Scientist: The target is a putative crotonobetaine/carnitine-CoA ligase from Enterobacteriaceae, possibly just one domain of it, and the binder is a 63-residue miniprotein.

Target sequence: MDIVGGQHLRQMWDDLAGIYEDKTALIFESCAGEGQHFSYAALNREINHTANLFYSLGVRKGDNVALHLDNCPEFIFCWFGLAKIGAIVVPINARLLREESAWILQNSRTSLLVTSAPFYPMYRQTQQEGHTPLRHICLIGATFPVEEGVSHFHTLKAQQPDVLLYTPPLTPEDTAEILFTSGTTSRPKGVVITHYNLRFAGYYSAWQCALREDDVYLTVMPAFHIDCQCTAAMAAFSAGATFVLFEKYSARAFWDR

Starting binder: SRKEELLEQMREVMEALGGKDNAEEVLEALESFPDEEWRDIFVIFFIFLGAYRNGRRLRILSS

Backbone model:
Amino acid sequence: MDIVGGQHLRQMWDDLAGIYEDKTALIFESCAGEGQHFSYAALNREINHTANLFYSLGVRKGDNVALHLDNCPEFIFCWFGLAKIGAIVVPINARLLREESAWILQNSRTSLLVTSAPFYPMYRQTQQEGHTPLRHICLIGATFPVEEGVSHFHTLKAQQPDVLLYTPPLTPEDTAEILFTSGTTSRPKGVVITHYNLRFAGYYSAWQCALREDDVYLTVMPAFHIDCQCTAAMAAFSAGATFVLFEKYSARAFWDR
Amino acid sequence: SRKEELLEQMREVMEALGGKDNAEEVLEALESFPDEEWRDIFVIFFIFLGAYRNGRRLRILSS
Repeated sequence: MDIVGGQHLRQMWDDLAGIYEDKTALIFESCAGEGQHFSYAALNREINHTANLFYSLGVRKGDNVALHLDNCPEFIFCWFGLAKIGAIVVPINARLLREESAWILQNSRTSLLVTSAPFYPMYRQTQQEGHTPLRHICLIGATFPVEEGVSHFHTLKAQQPDVLLYTPPLTPEDTAEILFTSGTTSRPKGVVITHYNLRFAGYYSAWQCALREDDVYLTVMPAFHIDCQCTAAMAAFSAGATFVLFEKYSARAFWDR
Repeated sequence: SRKEELLEQMREVMEALGGKDNAEEVLEALESFPDEEWRDIFVIFFIFLGAYRNGRRLRILSS
């Protein structure tokens, strides 16, 4: 029996929001100890705002969008926002430097990147040098004025409605994510992850861990890794549990919580 | 290494299940992952098994 049952990630989030409503879905804890809390319904609205943001930037089903972010709620918004419109997330390991990150952009043919203020100078240089397809940077957490080819993520998101504007047909077989490896110079590779793959991994991981909707699942692992996405985030959401994402590991901060 | 052990286990399981062509393609891509990312390799292997059990293949893009 196919436990995914033909569901894609757009339907998953709409169902989760309808079933769990005001129950807490996501808690993000910054290194400064500031917490952000989102119910299933609120998180679904943030995901919809972000999907509409990407649509306003010209993103359509099948398009790749790169993310170069440390752990933040916006990673979750972008990952599932892209999935809701059938676009494809290309996560970039936040520790990669300019050559490695540019290689991924080139090989994925990615023209749109979401990143944050610390990484902006590197990507602005890559954009201006013109050796990759990168044409637009959507920037999180910056207060300086935007320039041509740059926009502020939260400013654009705030302009968007709560309901999806763009709802192309989706199947579980549609691509949700591509994991690009550094590879050797002769054989670069991209591992294609479908909506089915993520749903399956979430259901199985939740079942194997006996997760229940009253559980709280915490992780300090990077969200750009498929391990964190599947064994922590997808598992918790598949069970209707609460997912706690930390900005990064701190032994002191971890035990205080 | 844990990466090498996992890749060998994947090969053995995939061959036993008759998914040889897709298995070689997937294993080749996974060898490109850094050794410290062996947990991601394990998750991809897990996804492959789930896809294969249900008549699906894991796609690798070559470019």

What is the site like?

Colleague: It combines target strands around I178 and K189 to V192, helices carrying Y196 to S205 and I226 to T231, and loop residues such as E173, T181 and H225. The binder lays its third helix against the helical part and pairs its C-terminal strand with the target's. All structures and binding effects here are computed predictions, not experimental findings.

Scientist: Each candidate is compared with the parent, the best design so far. What does R39->K, in the third helix, do?

Colleague: It is predicted to weaken binding. Lysine rests against the target's D227 as arginine does and keeps the positive charge, but the binder's I44 loses touch with the target's L179. That loss may matter, since the local contact offers no explanation.

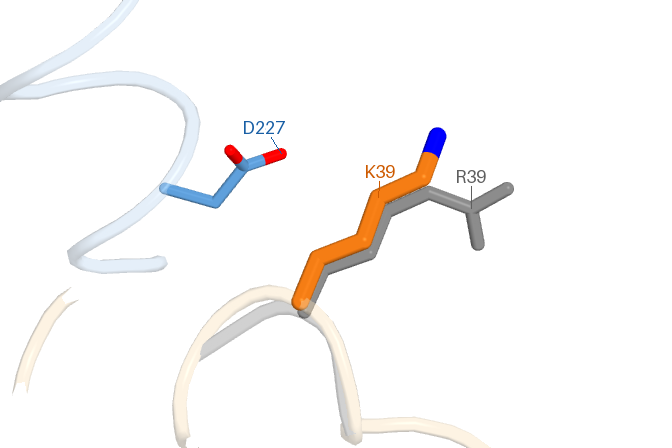
R39->K beside the target's D227, with the old side chain gray, the new one orange and target residues blue. Dashes in these pictures mark polar contacts in a single prediction; only those that persist from model to model count as bonds in the text.

Scientist: And F33->L, in the loop after the second helix?

Colleague: Predicted binding weakens greatly. The parent's F33 leans on the target's T181, whereas this candidate cannot be placed reliably. Leucine is still hydrophobic, so I infer that the ring's size or flat shape matters.

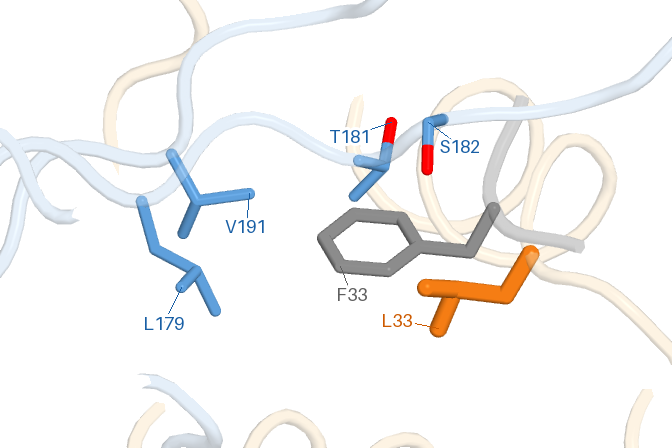
F33->L among the target's L179, T181, S182 and V191.

Scientist: What about F33->Y + R56->F, the latter in the loop after the third helix?

Colleague: The pair is predicted to weaken binding sharply. The parent's R56 forms salt bridges with the target's D2 and E173, which phenylalanine cannot do, while tyrosine adds a hydroxyl to the ring that meets the target's T181. No dependable bound structure emerges, and neither mutation can be blamed alone.

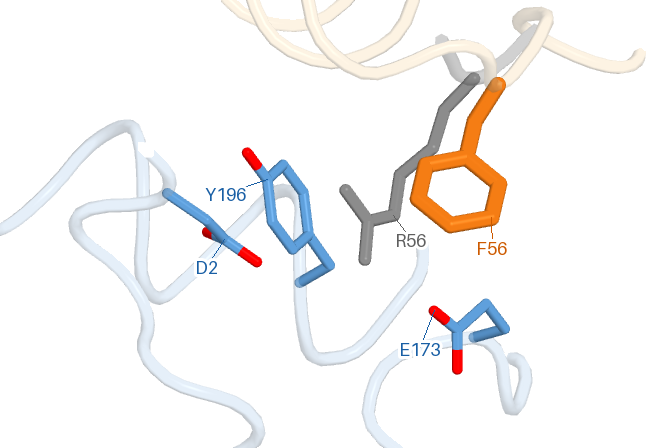
R56->F with the target's D2, E173 and Y196.

Scientist: How does S32->E + F46->L fare, in the second and third helices?

Colleague: Predicted binding is essentially unchanged, so the parent stays. Glutamate touches the target's T181 as serine does. Leucine keeps the ring's contacts with the target's F200 and Y204 but gives up A201. Position 46 may not need an aromatic ring, though the mutations could offset each other.

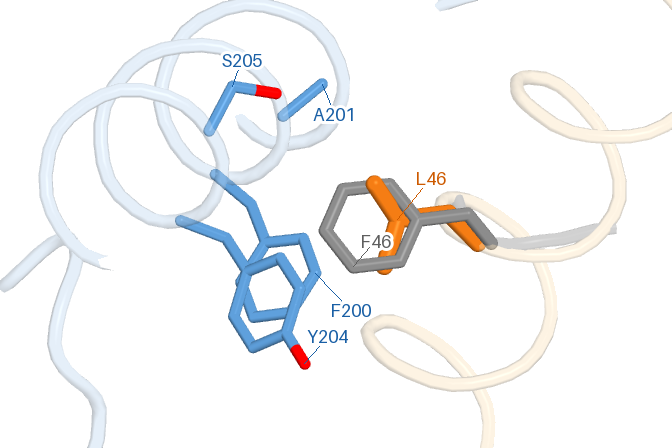
F46->L facing the target's F200, A201, Y204 and S205.

Scientist: And R39->P + R59->L, the latter just before the binder's strand?

Colleague: Binding is predicted to weaken severely, and the binder's placement becomes uncertain. In the parent, R39 meets the target's D227, and R59 shares a backbone hydrogen bond with the target's V192. Proline lacks the amide hydrogen used in helical bonding and may disturb the third helix, but its effect is not isolated.

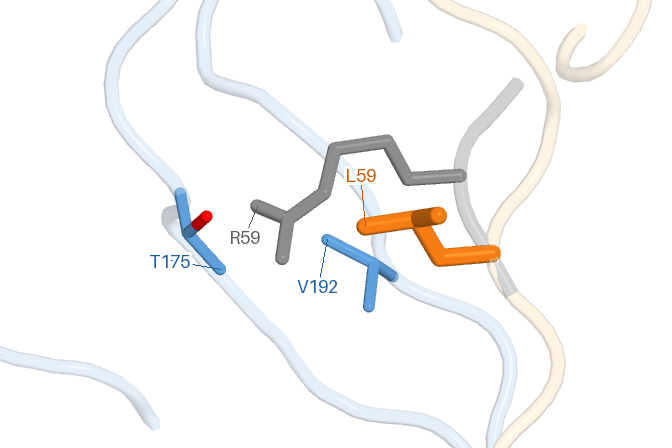
R59->L near the target's T175 and V192.

Scientist: What happens with S32->Q?

Colleague: This is predicted to strengthen binding, and the candidate becomes the parent. Serine merely touches the target's T181. Glutamine hydrogen-bonds to it, lies against the target's K189 and bonds to the backbone of R187 and K189. Its longer reach and an amide that both donates and accepts hydrogen bonds probably suit this loop. The binder's E37 also gains a hydrogen bond to the target's N93.

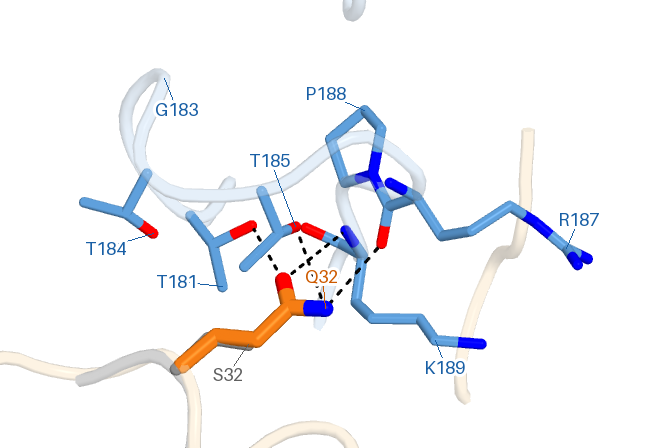
S32->Q beside the target's T181, T185, R187 and K189.

Scientist: And V43->T, in the third helix?

Colleague: It leaves predicted binding about level and is not kept. Threonine, similar in shape to valine, retains the contacts with the target's I226, D227 and C230 and adds a hydrogen bond to D227. The binder's D40 also no longer sits close to that like charge. Perhaps the cost of stripping water from the hydroxyl cancels these gains.

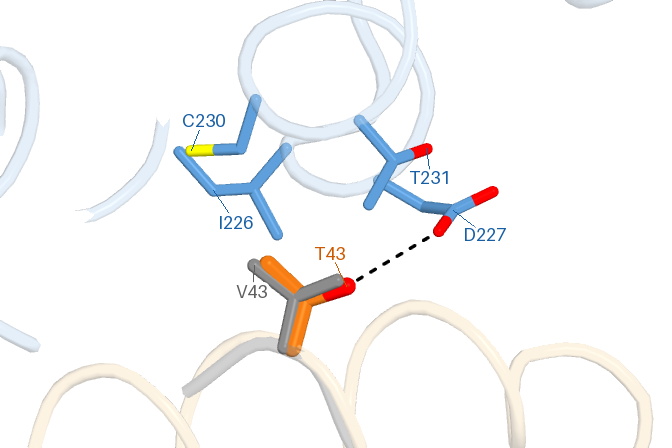
V43->T among the target's I226, D227, C230 and T231.

Scientist: What does E28->M do in the second helix?

Colleague: The prediction is weaker binding. Glutamate lies against the target's K189, where its negative charge plausibly helps, while methionine finds no lasting partner. The bond from the binder's E37 to the target's N93 disappears too.

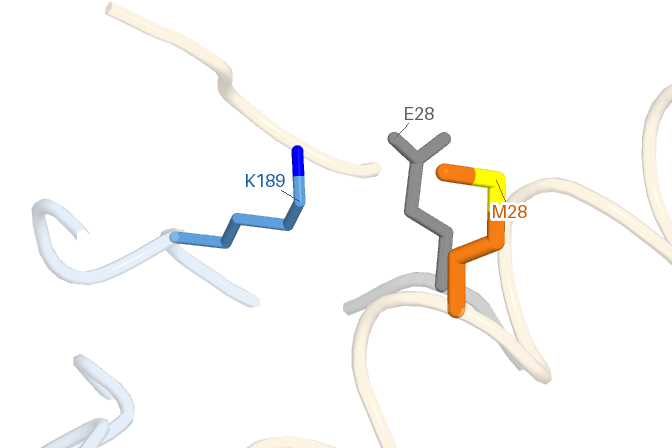
E28->M with the target's K189.

Scientist: How about R56->S + I60->V, the latter in the binder's strand?

Colleague: Together they are predicted to weaken binding. Serine loses arginine's hold on the target's D2, E173 and Y196, and the shorter valine keeps the target's K189 but loses V191. The binder's F33 also leaves V191, and its E37 and N54 lose hydrogen bonds to the target's N93 and Y196. Either shortened side chain could contribute.

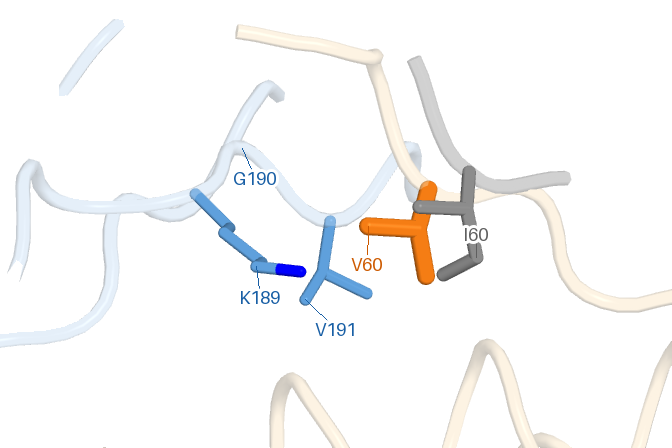
I60->V alongside the target's K189, G190 and V191.

Scientist: And R56->I alone?

Colleague: It is predicted to weaken binding greatly. Isoleucine still touches the target's E173 and Y196, but the salt bridges to D2 and E173 vanish, as does the bond from the binder's E37 to the target's N93. This suggests that charge matters here. The contacts do not explain why it fares worse than the serine candidate, which also lacks those bridges.

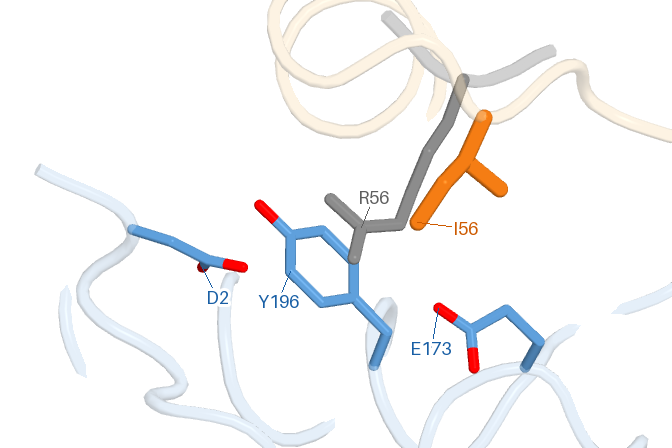
R56->I beside the target's D2, E173 and Y196.

Scientist: What comes of A51->D + R59->E, in the third helix and the following loop?

Colleague: Predicted binding strengthens, and both mutations carry forward. Alanine only grazes the target's N197, whereas aspartate hydrogen-bonds to it. Glutamate keeps arginine's backbone bond and packing with the target's V192, and the binder's R56 stops packing against the target's E173 while retaining the salt bridge. The new hydrogen bond is a plausible cause, but so is the shift in charge.

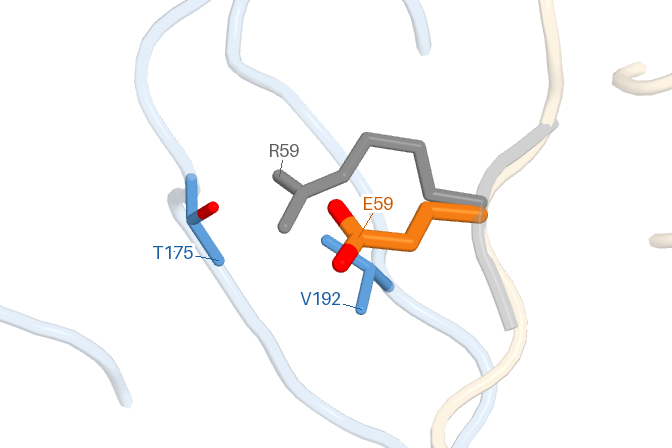
R59->E near the target's T175 and V192.

Scientist: And E37->D + L61->I, in the loop before the third helix and in the strand?

Colleague: This candidate is predicted to strengthen binding and takes over as parent. The shorter aspartate only brushes the target's H225, which glutamate rests against. Isoleucine preserves leucine's contacts with the target's I178, G190 and V192, including the backbone bond to G190, and also reaches F180. Its branched shape suits strands and may fit better, though the credit cannot be divided.

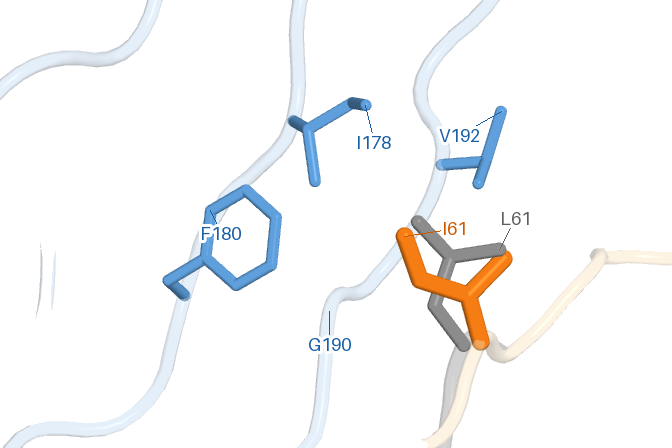
L61->I among the target's I178, F180, G190 and V192.

Scientist: What about I47->S + R56->V, the former midway along the third helix?

Colleague: A large weakening of binding is predicted, with no trustworthy arrangement of the complex. The parent's I47 sits against the target's N197 and A201, and its R56 bridges to the target's D2 and E173. Losing hydrophobic bulk, positive charge or both could account for it.

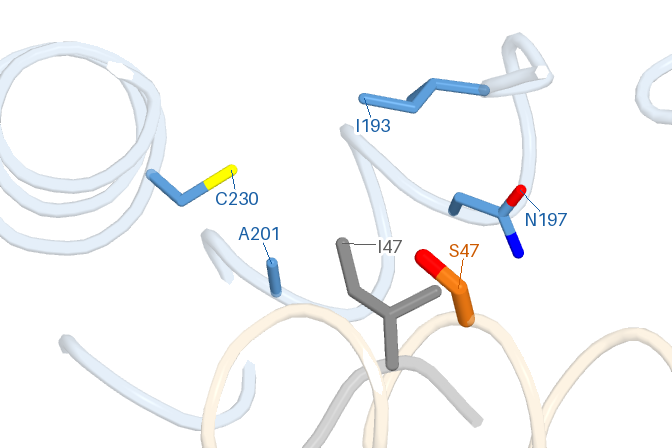
I47->S with the target's I193, N197, A201 and C230.

Scientist: How does Q32->E + I60->V turn out?

Colleague: Binding is expected to weaken. Glutamate still touches the target's T181 and T185 but loses glutamine's hydrogen bonds to T181, R187 and K189, plausibly because a carboxylate cannot donate them. As in the earlier I60->V candidate, binder positions 60 and 33 both lose the target's V191. The binder's S62 also loses its bond to the target's K189. Both mutations remain suspects.

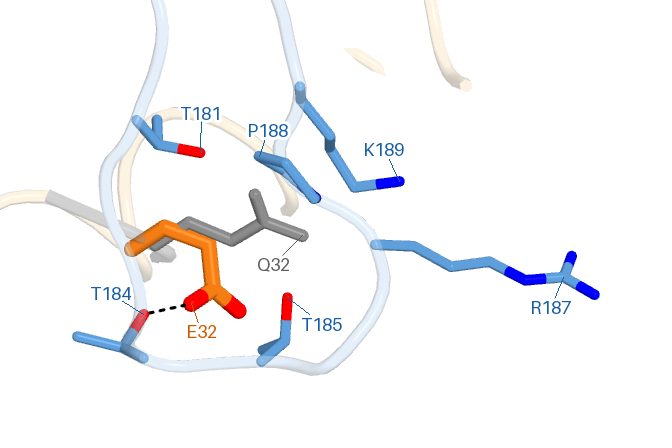
Q32->E beside the target's T181, T185, R187 and K189.

Scientist: And F46->M + L58->M, in the third helix and the loop after it?

Colleague: They are predicted to strengthen binding, and both are kept. The binder's M46 holds the target's A201 and Y204 but drops the ring's contact with F200, while its M58 meets the target's V191 as leucine does. Flexible methionines may settle more comfortably, but the contacts do not explain the gain.

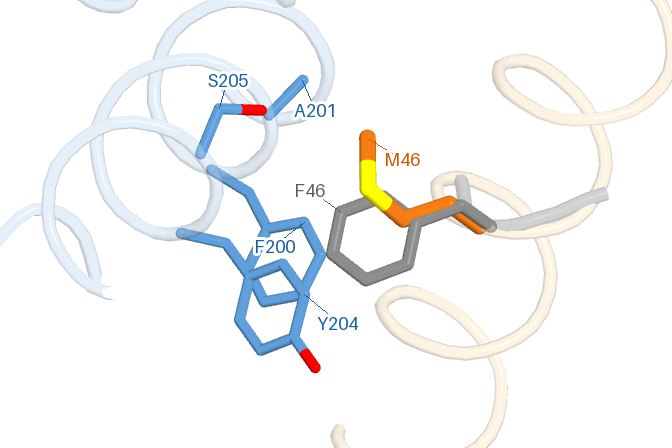
F46->M facing the target's F200, A201, Y204 and S205.

Scientist: Which design is best overall?

Colleague: That last candidate, carrying S32->Q + E37->D + F46->M + A51->D + L58->M + R59->E + L61->I. It is predicted to bind far more strongly than the start, with a confidently modelled interface.

Final binder: SRKEELLEQMREVMEALGGKDNAEEVLEALEQFPDEDWRDIFVIFMIFLGDYRNGRRMEIISS

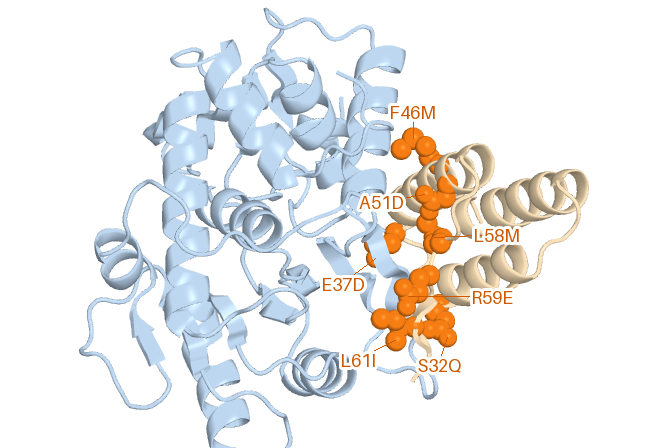
The final complex, with the target pale blue, the binder pale orange and side chains that differ from the start as orange spheres.

Scientist: So what does this target want from a binder?

Colleague: The predictions favor glutamine at binder position 32 to hydrogen-bond with the target's T181 and nearby backbone, phenylalanine at 33, and arginine at 56 to pair with the target's E173. The binder's third helix presents hydrophobic V43, I44, M46 and I47 to the surface around the target's A201, Y204 and I226. Flanking them, the binder's D40, D51 and N54 hydrogen-bond to the target's H225, N197 and Y196, respectively. The binder's tail needs backbone pairing with the target's G190 and V192, supported by hydrophobic side chains at binder positions 58, 60 and 61.

The predictions argue against uncharged residues at binder position 56, leucine at 33, lysine at 39 and methionine at 28. Proline at 39, serine at 47, valine at 60 and glutamate in place of Q32 also look best avoided, though that evidence comes only from paired mutations.